The target is a bacterial DUF192 domain-containing protein.

Target sequence: MITRKSYFYLLVITSYISIIYSSSSLSNNPNSLSELKNWGKGVVTVQTTKTENAKFRVVIAKSNKERRQGLMHIESMKDNEGMIFIFNPPRKVSMWMRNTPMTLDMIFINKDGEIITIENSATPYSTKGIPSNGSIKWVLEINGGLSERLNIKAGDSVKLSTIEALAEE

Starting nanobody, numbered sequentially along the chain: EVQLVESGGGLVQAGGSLRLFCAASGFTLSGAIMAWLRQAPGKRREWVALITSPNDTDYADSVKDRFTISRDNAKNTVSLQMNSLKPEDTAIYFCARLEDDGGALWGQGTQVTVSS

Modelled complex:
């Protein structure tokens, strides 16, 4: 006895439309470092072969959202400014210049605070992946060409002093 | 001996102003990265202001446009001008020098009390 025709259940999934619009609610892109409100702050010190260390005031990208934003849409920064990306746990990463109008140097720093690779003057707006070529805990992004002018090289030691860590002591 | 000594704390009415000073001894302040932090009773210590070389400054959002950090290299001091003070600004204020190794040299602190 055959009686059962297949009935299609059309599940109307309308409840997800509002979720999509909620995730895309960001309307303004910052175009200066000062517009990155409530991001962590710190100072990076690079120990070079020169008599004086190089120091940078940094904005800290530590969350997934912050790291994806990075320096996108930022049009300029001072030669003593930068962004440091934090990867905890340390891992291999690939960086890019999507939506990034500045020319940047990317400095890849391993778990021991040692620079392993420097990408000099990464091309603005490029979507080409720039590999870390090793496990890293930090990426420091500074003005393009600055690492060469300051004699920052692979093997140099990097320290990060976060203002939040000092406050928690 | 290397030390920082804060001064200028005291009692002030809400809406008033106060200027704190941090005197450095045993080292030259110029080129150092200096900060002010504060700790209210029963609260965690929070950062307030940062000055790097030469006149680059940054502030916590809660004090921005009311507080001004400055440096006097001739007197070897850092100061914090505090305007439009609120009861919430009541705290012990600490001066600190940020070290290259991630630590800090701390002063002993100065009390600021803002009465309503």
């Amino acid at each position: 006895m055959i009686t059962r025709k297949s009935y299609f259940y059309l599940l109307v999934i309308t409840s997800y439309i509002s979720i999509i619009y909620s995730s895309s609610s960001l309307s303004n892109n910052p175009n200066s470092l000062s517009e990155l409100k409530n991001w962590g702050k710190g100072v990076v010190t690079v120990q070079t072969t020169k008599t004086e260390n190089a120091k940078f005031r940094v904005v800290i990208a530590k969350s997934n959202k912050e790291r994806r934003q990075g320096l996108m849409h930022i049009e300029s920064m001072k030669d003593n400014e930068g962004m440091i990306f934090i990867f905890n746990p340390p891992r291999k990463v690939s960086m890019w210049m999507r939506n990034t109008p500045m020319t940047l140097d990317m400095i890849f720093i391993n778990k021991d605070g040692e620079i392993i690779t420097i990408e000099n003057s990464a091309t603005p707006y490029s979507t080409k992946g720039i590999p870390s070529n090793g496990s890293i805990k930090w990426v420091l992004e500074i003005n393009g060409g600055l690492s060469e002018r300051l004699n920052i090289k692979a093997g140099d030691s990097v320290k990060l002093s976060t203002i939040e860590a000092l406050a928690e002591e | 001996e290397v030390q920082l000594v804060e001064s200028g704390g005291g009692l002030v009415q809400a809406g008033g102003s106060l200027r704190l000073f941090c005197a450095a001894s045993g080292f030259t302040l110029s080129g150092a990265i200096m900060a002010w932090l504060r700790q209210a009773p029963g609260k965690r210590r929070e950062w307030v202001a940062l000055i790097t070389s030469p006149n680059d400054t940054d502030y916590a959002d809660s004090v921005k446009d009311r507080f001004t950090i400055s440096r006097d290299n001739a007197k070897n001091t850092v100061s914090l001008q505090m305007n439009s003070l609120k009861p919430e600004d009541t705290a012990i204020y600490f001066c600190a020098r940020l070290e290259d190794d991630g630590g800090a040299l701390w002063g002993q602190g100065t009390q600021v009390t803002v009465s309503s």

All structures and effects described here come from computer modelling and have not been checked by experiment.

The first design makes the mutation T52V in the binder's CDR2, where threonine rests against the target's R57. The change is predicted to stabilize the complex greatly. V52 packs against the target's V43 and K55 as well as R57, and the binder's D56 gains a salt bridge with R57. Valine swaps a hydroxyl for a methyl while keeping threonine's shape, which probably suits a patch formed by V43 and the hydrocarbon stems of the basic residues. This design becomes the current lead.

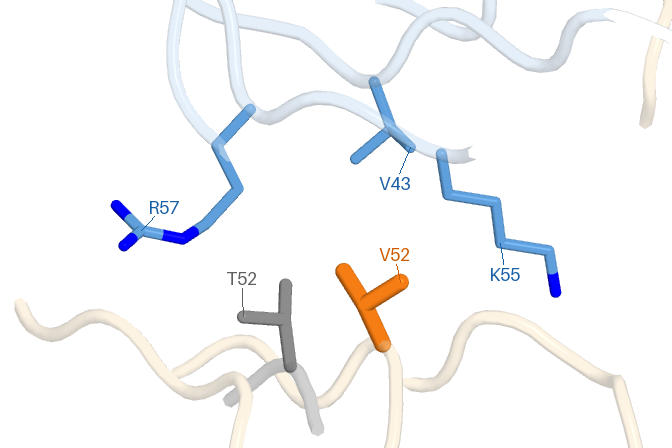
T52V beside the target's V43, K55 and R57, with the old side chain in gray, the new one in orange and target residues in blue. The close-ups each come from a single predicted structure, whose polar contacts are dashed; the text follows the consensus of the predictions, so the two can differ.

The next design pairs G31Q in CDR1 with L50Y in CDR2. G31 hydrogen bonds through its backbone to the target's K55, and L50 lies against the target's V43, R57 and I163. Predicted stability stays about the same. Both new residues keep those contacts, so the larger side chains seem to fit without adding much. Neither is carried forward.

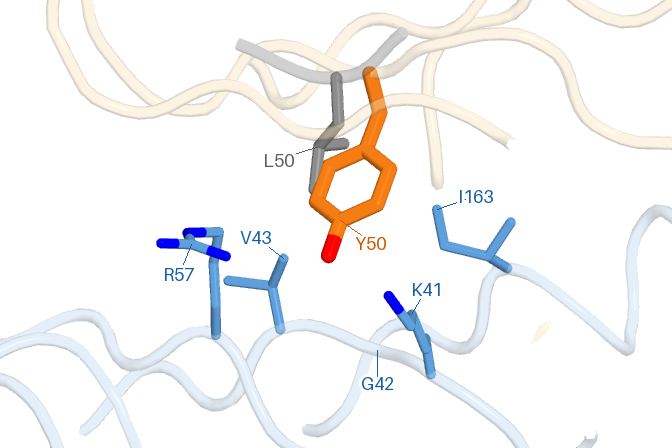
L50Y with the target's K41, V43, R57 and I163.

In CDR3, G102P replaces a glycine that only grazes the target's L160 and A165. The model predicts a more stable complex. P102 makes no lasting contact with the target, and the binder's A104 loses its packing against the target's L166, so contacts do not explain the gain. Proline restricts the backbone and may hold the loop in a shape suited to binding. The mutation joins the current lead.

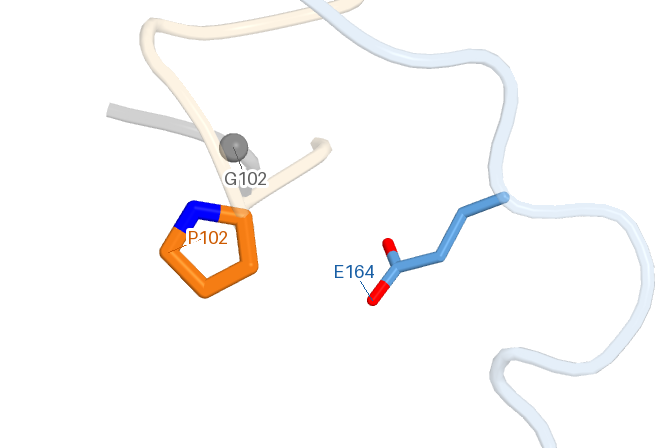
G102P near the target's E164.

D58Y and G103S are tried together. In CDR2, D58 forms salt bridges with the target's K41 and R57, while G103 in CDR3 has no regular partner. The pair is predicted to destabilize the complex severely and is discarded. Y58 packs against K41 and R57 but cannot pair with their charges, the binder's V52 loses touch with R57, and S103 still makes no steady contact. The missing charge is a likely cause, though the serine may contribute.

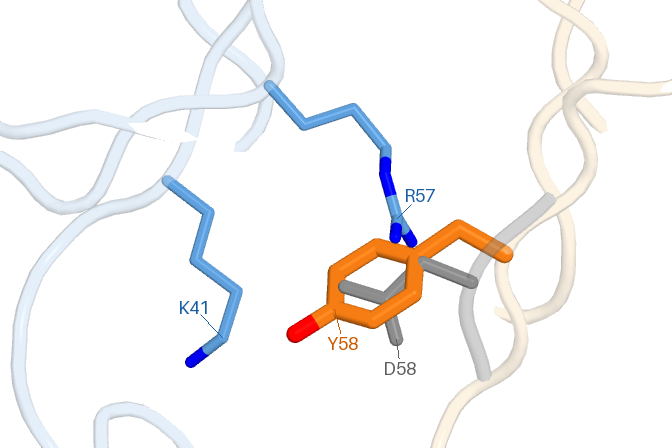
D58Y with the target's K41 and R57.

D58Q changes that same salt-bridging aspartate on its own. This is predicted to destabilize the complex. Q58 merely leans on the target's R57, and the salt bridges are gone. A polar but neutral side chain appears to be a poor substitute for an acid at this basic spot, and the current lead keeps D58.

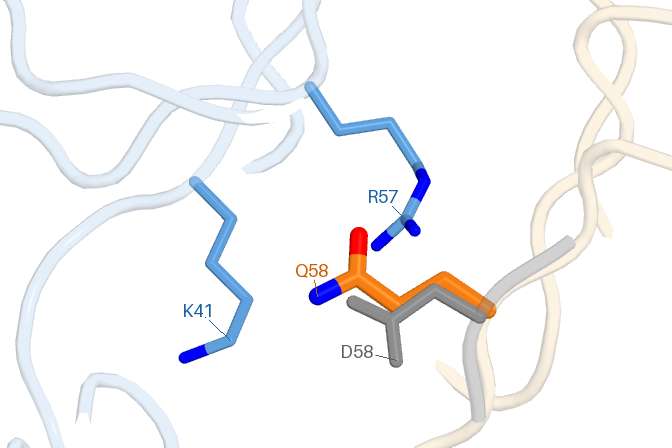
D58Q with the target's K41 and R57.

V52W puts tryptophan where the binder's valine meets the target's V43, K55 and R57. A large loss of stability is predicted. The binder shifts, leaving W52 against the target's G42 and R57. Some packing is gained elsewhere, but the binder's G31, D56 and D58 lose their bonds to the target's K55, N80 and K41, respectively. The ring is probably too large for this site, so valine stays.

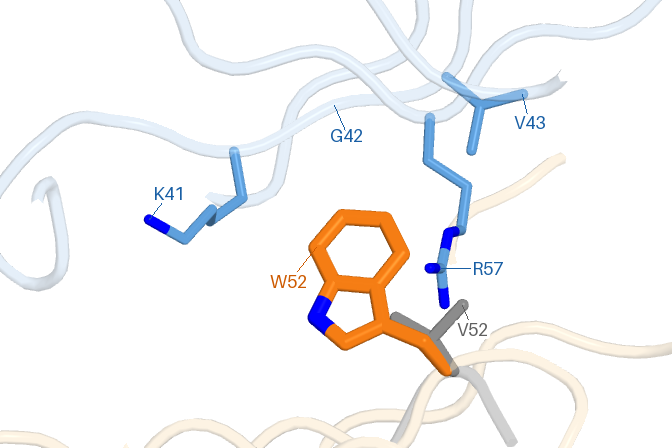
V52W with the target's K41, G42, V43 and R57, the earlier binder laid onto the new pose.

D56N alters a CDR2 aspartate that forms a salt bridge with the target's R57 and a hydrogen bond with its N80. The complex is predicted to be about as stable as before. N56 hydrogen bonds to R57 and still packs against both residues, which suggests that charge matters less here than at position 58. The current lead is unchanged.

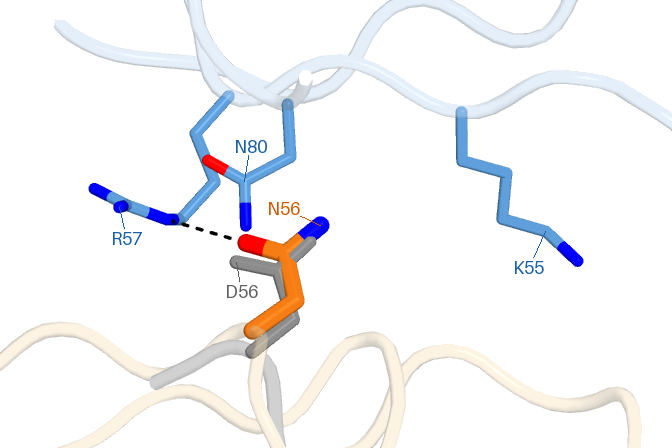
D56N with the target's K55, R57 and N80.

In CDR1, I33L replaces an isoleucine that sits on the target's V43. The swap is predicted to destabilize the complex. L33 still reaches V43, but the binder's V52 no longer does, and new framework contacts with the target's A167 and E168 do not make up the difference. Leucine branches farther from the backbone, which may upset the way positions 33 and 52 share this patch. I33 is retained.

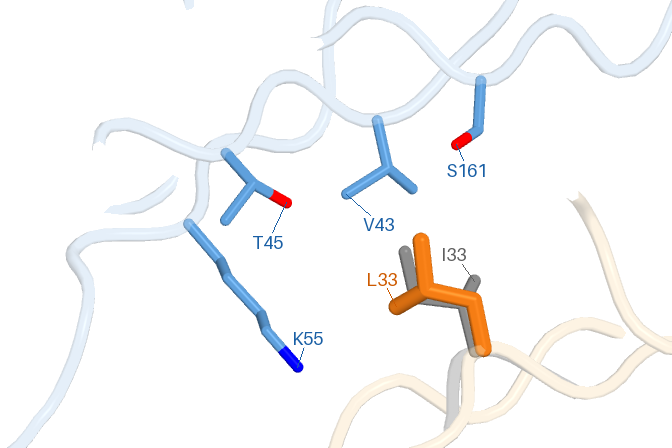
I33L with the target's V43, T45, K55 and S161.

The following design combines E99L and D100E in CDR3. E99 hydrogen bonds through its backbone to the target's S161, and D100 packs against the target's K159. Together they are predicted to stabilize the complex. L99 and E100 make the same contacts as their predecessors, so the reason is unclear, and neither can be credited alone. Both enter the current lead.

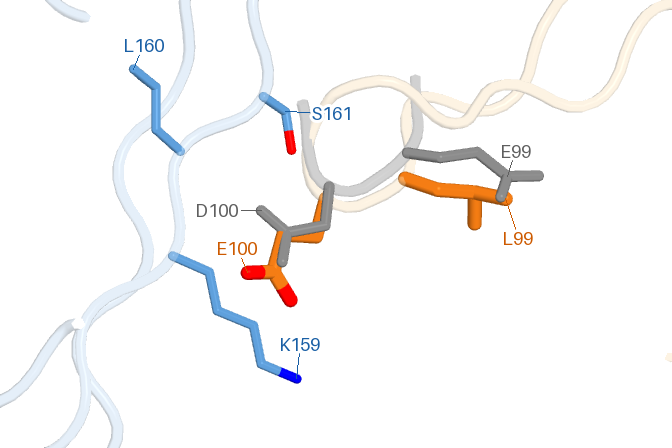
E99L and D100E with the target's K159, L160 and S161.

L99F and D101F bring phenylalanines into CDR3. L99 has its backbone bond to the target's S161. D101 pairs backbone to backbone with the target's L160, packs against S161 and T162, and hydrogen bonds to T162, including its backbone. The prediction is a far less stable complex. The backbone bonds to S161 and L160 survive, but F101 packs against the target's A165 and gives up the bonds to T162. Losing that polar anchor plausibly does the damage, although F99 may share the blame. Both are dropped.

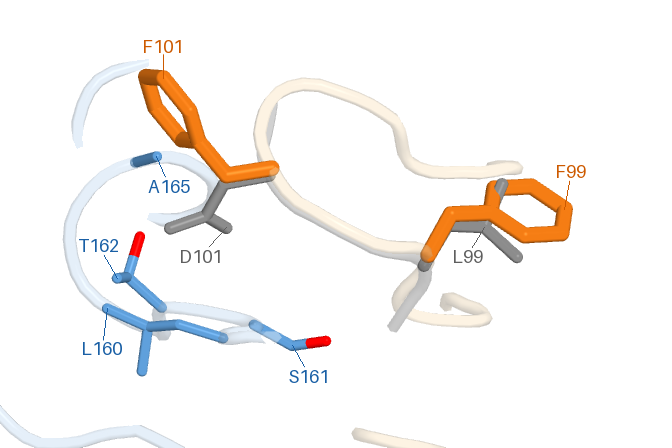
L99F and D101F with the target's L160, S161, T162 and A165.

L98A shortens a CDR3 leucine that packs against the target's S161 and L166. This is predicted to destabilize the complex sharply. A98 only brushes the target's S161 and T162, and the binder's D101 loses its hydrogen bonds to T162. The leucine probably both fills a hydrophobic space and supports the neighboring loop, and it stays in the current lead.

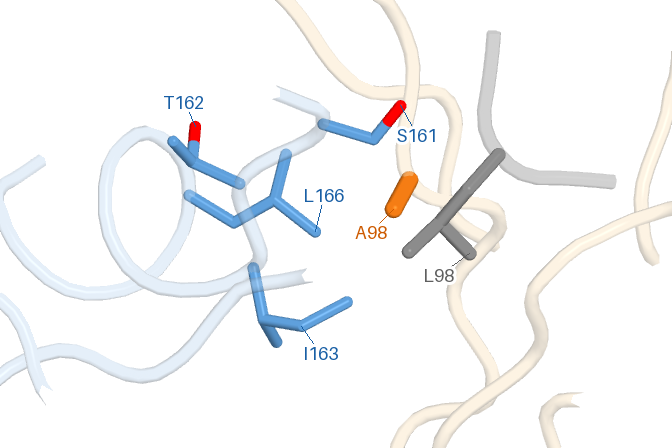
L98A with the target's S161, T162, I163 and L166.

P102G restores glycine in place of the binder's proline, which has no steady contact with the target. Predicted stability falls. G102 just skims the target's A165, while the binder's D101 loses its bonds to the backbone of the target's L160 and T162. This supports the idea that proline acts indirectly, by keeping its neighbor in position. P102 is kept.

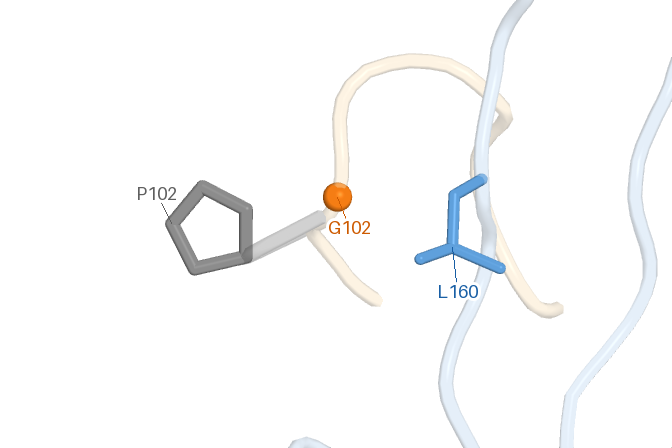
P102G near the target's L160.

Another design joins G31F with D58G. The binder's G31 has a backbone bond to the target's K55, and D58 pairs with the target's K41 and R57. The combination is predicted to destabilize the complex greatly and is set aside. F31 has no stable contact, G58 hardly reaches R57, and the binder's D101 loses part of its hold on the target's S161 and T162. The result fits the earlier losses of the acid at position 58, but the two mutations cannot be separated.

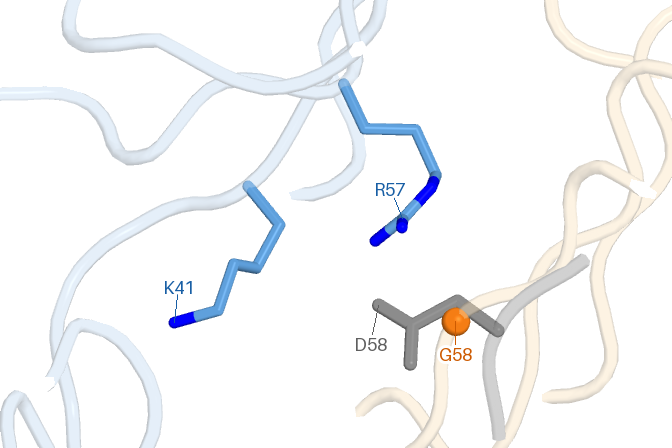
D58G with the target's K41 and R57.

I33W and T57W place tryptophans in CDR1 and CDR2. In the current lead, I33 packs against the target's V43 and K55, while the binder's T57 scarcely meets the target's R57. The complex is predicted to be much less stable. The model cannot place this binder with confidence, so no new contacts can be trusted. Crowding at position 33 is a reasonable guess, though either ring could be responsible. Neither is kept.

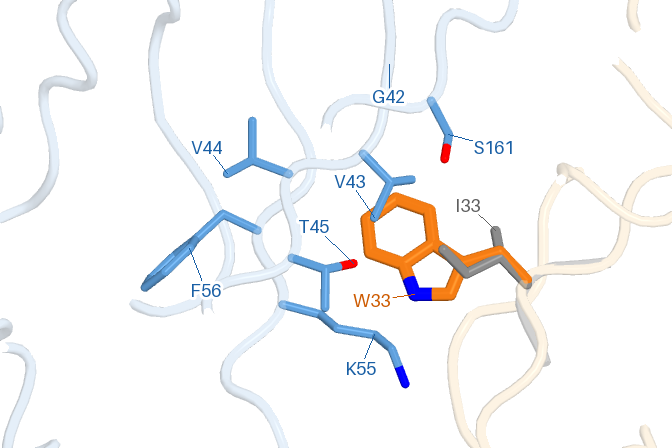
I33W with the target's V43, T45, K55 and S161, the variant laid onto the earlier design's pose.

G31N alone changes the CDR1 glycine whose backbone bonds to the target's K55. It leaves predicted stability essentially unchanged. N31 keeps the bond, as Q31 did, presumably because a backbone contact can accommodate these polar side chains. The current lead keeps its glycine.

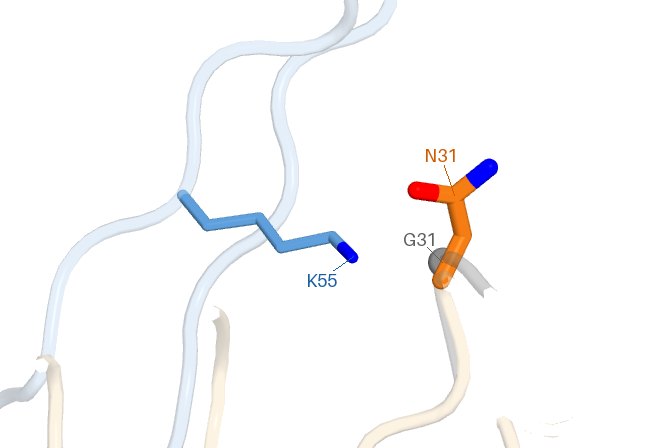
G31N with the target's K55.

E100A trims the CDR3 glutamate lying against the target's K159. The model predicts no real change in stability. A100 still touches K159, so neither the charge nor the length of glutamate seems necessary. E100 remains in place.

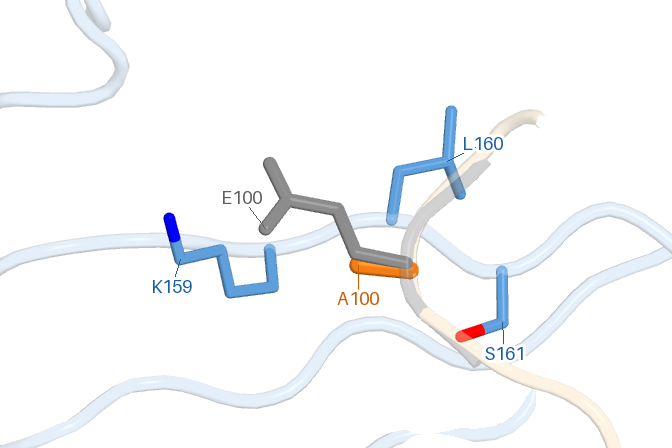
E100A with the target's K159, L160 and S161.

I33E introduces an acid where the binder's isoleucine packs against the target's V43 and K55. It is predicted to destabilize the complex strongly. E33 keeps both contacts and even forms a salt bridge with K55. That pairing probably cannot repay the cost of drawing a charge out of water and setting it against V43. The mutation is not adopted.

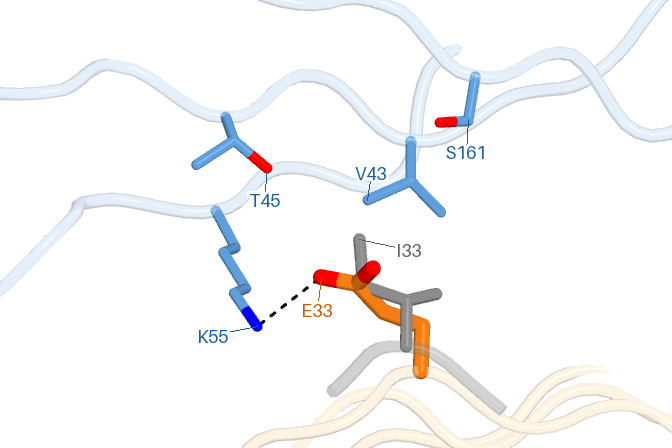
I33E with the target's V43, T45, K55 and S161.

V52T and E100Y are made together. The binder's V52 contacts the target's V43, K55 and R57, and E100 rests on the target's K159. The pair is predicted to destabilize the complex and is left behind. T52 touches only V43, while Y100 packs against the target's T45 and K159, and the binder's D101 loses its packing on the target's S161. Since valine outperformed threonine earlier, the reversal is a likely contributor, but the tyrosine's own effect is unknown.

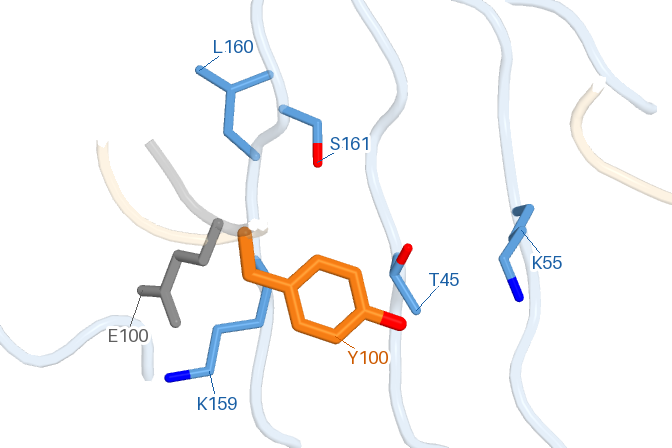
E100Y with the target's T45, K55, K159, L160 and S161.

The best design overall is the current lead, carrying T52V, E99L, D100E and G102P. It is predicted to form a far more stable complex than the starting nanobody, and its interface is modelled with confidence.

Final sequence: EVQLVESGGGLVQAGGSLRLFCAASGFTLSGAIMAWLRQAPGKRREWVALIVSPNDTDYADSVKDRFTISRDNAKNTVSLQMNSLKPEDTAIYFCARLLEDPGALWGQGTQVTVSS

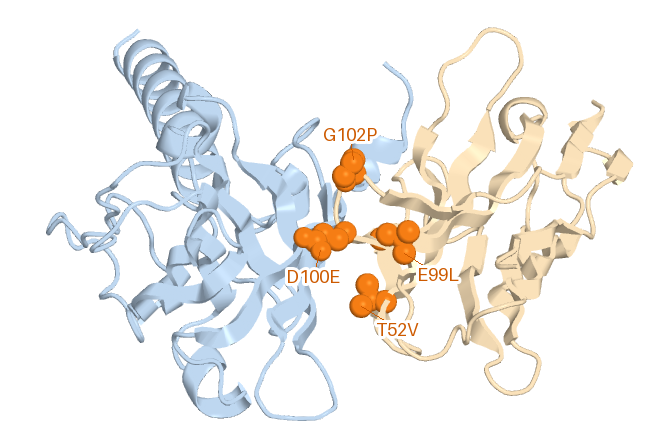
The whole final complex, with the target in pale blue, the binder in pale orange and the side chains that differ from the start as orange spheres.

On the target's strands around V43, K55 and R57, the predictions favor compact, hydrophobic side chains that branch close to the backbone: isoleucine at binder position 33 and valine at 52. Beside them, they favor an acid at binder position 58 to pair with the target's K41 and R57. Along the target's L160 to T162, they favor leucine at binder position 98, which also reaches the target's L166, and proline at 102, apparently to steady the loop. Aspartate at 101 seems worth preserving for its hydrogen bonds, though it was never changed alone. The binder's L37, W47, L50 and W106 add hydrophobic packing against the target's helical I163 and L166.

The models leave room for asparagine at binder positions 31 and 56 and for alanine at 100. They argue against bulky rings at 52 and probably 33, a charge or even leucine at 33, a neutral residue at 58, alanine at 98 and glycine at 102.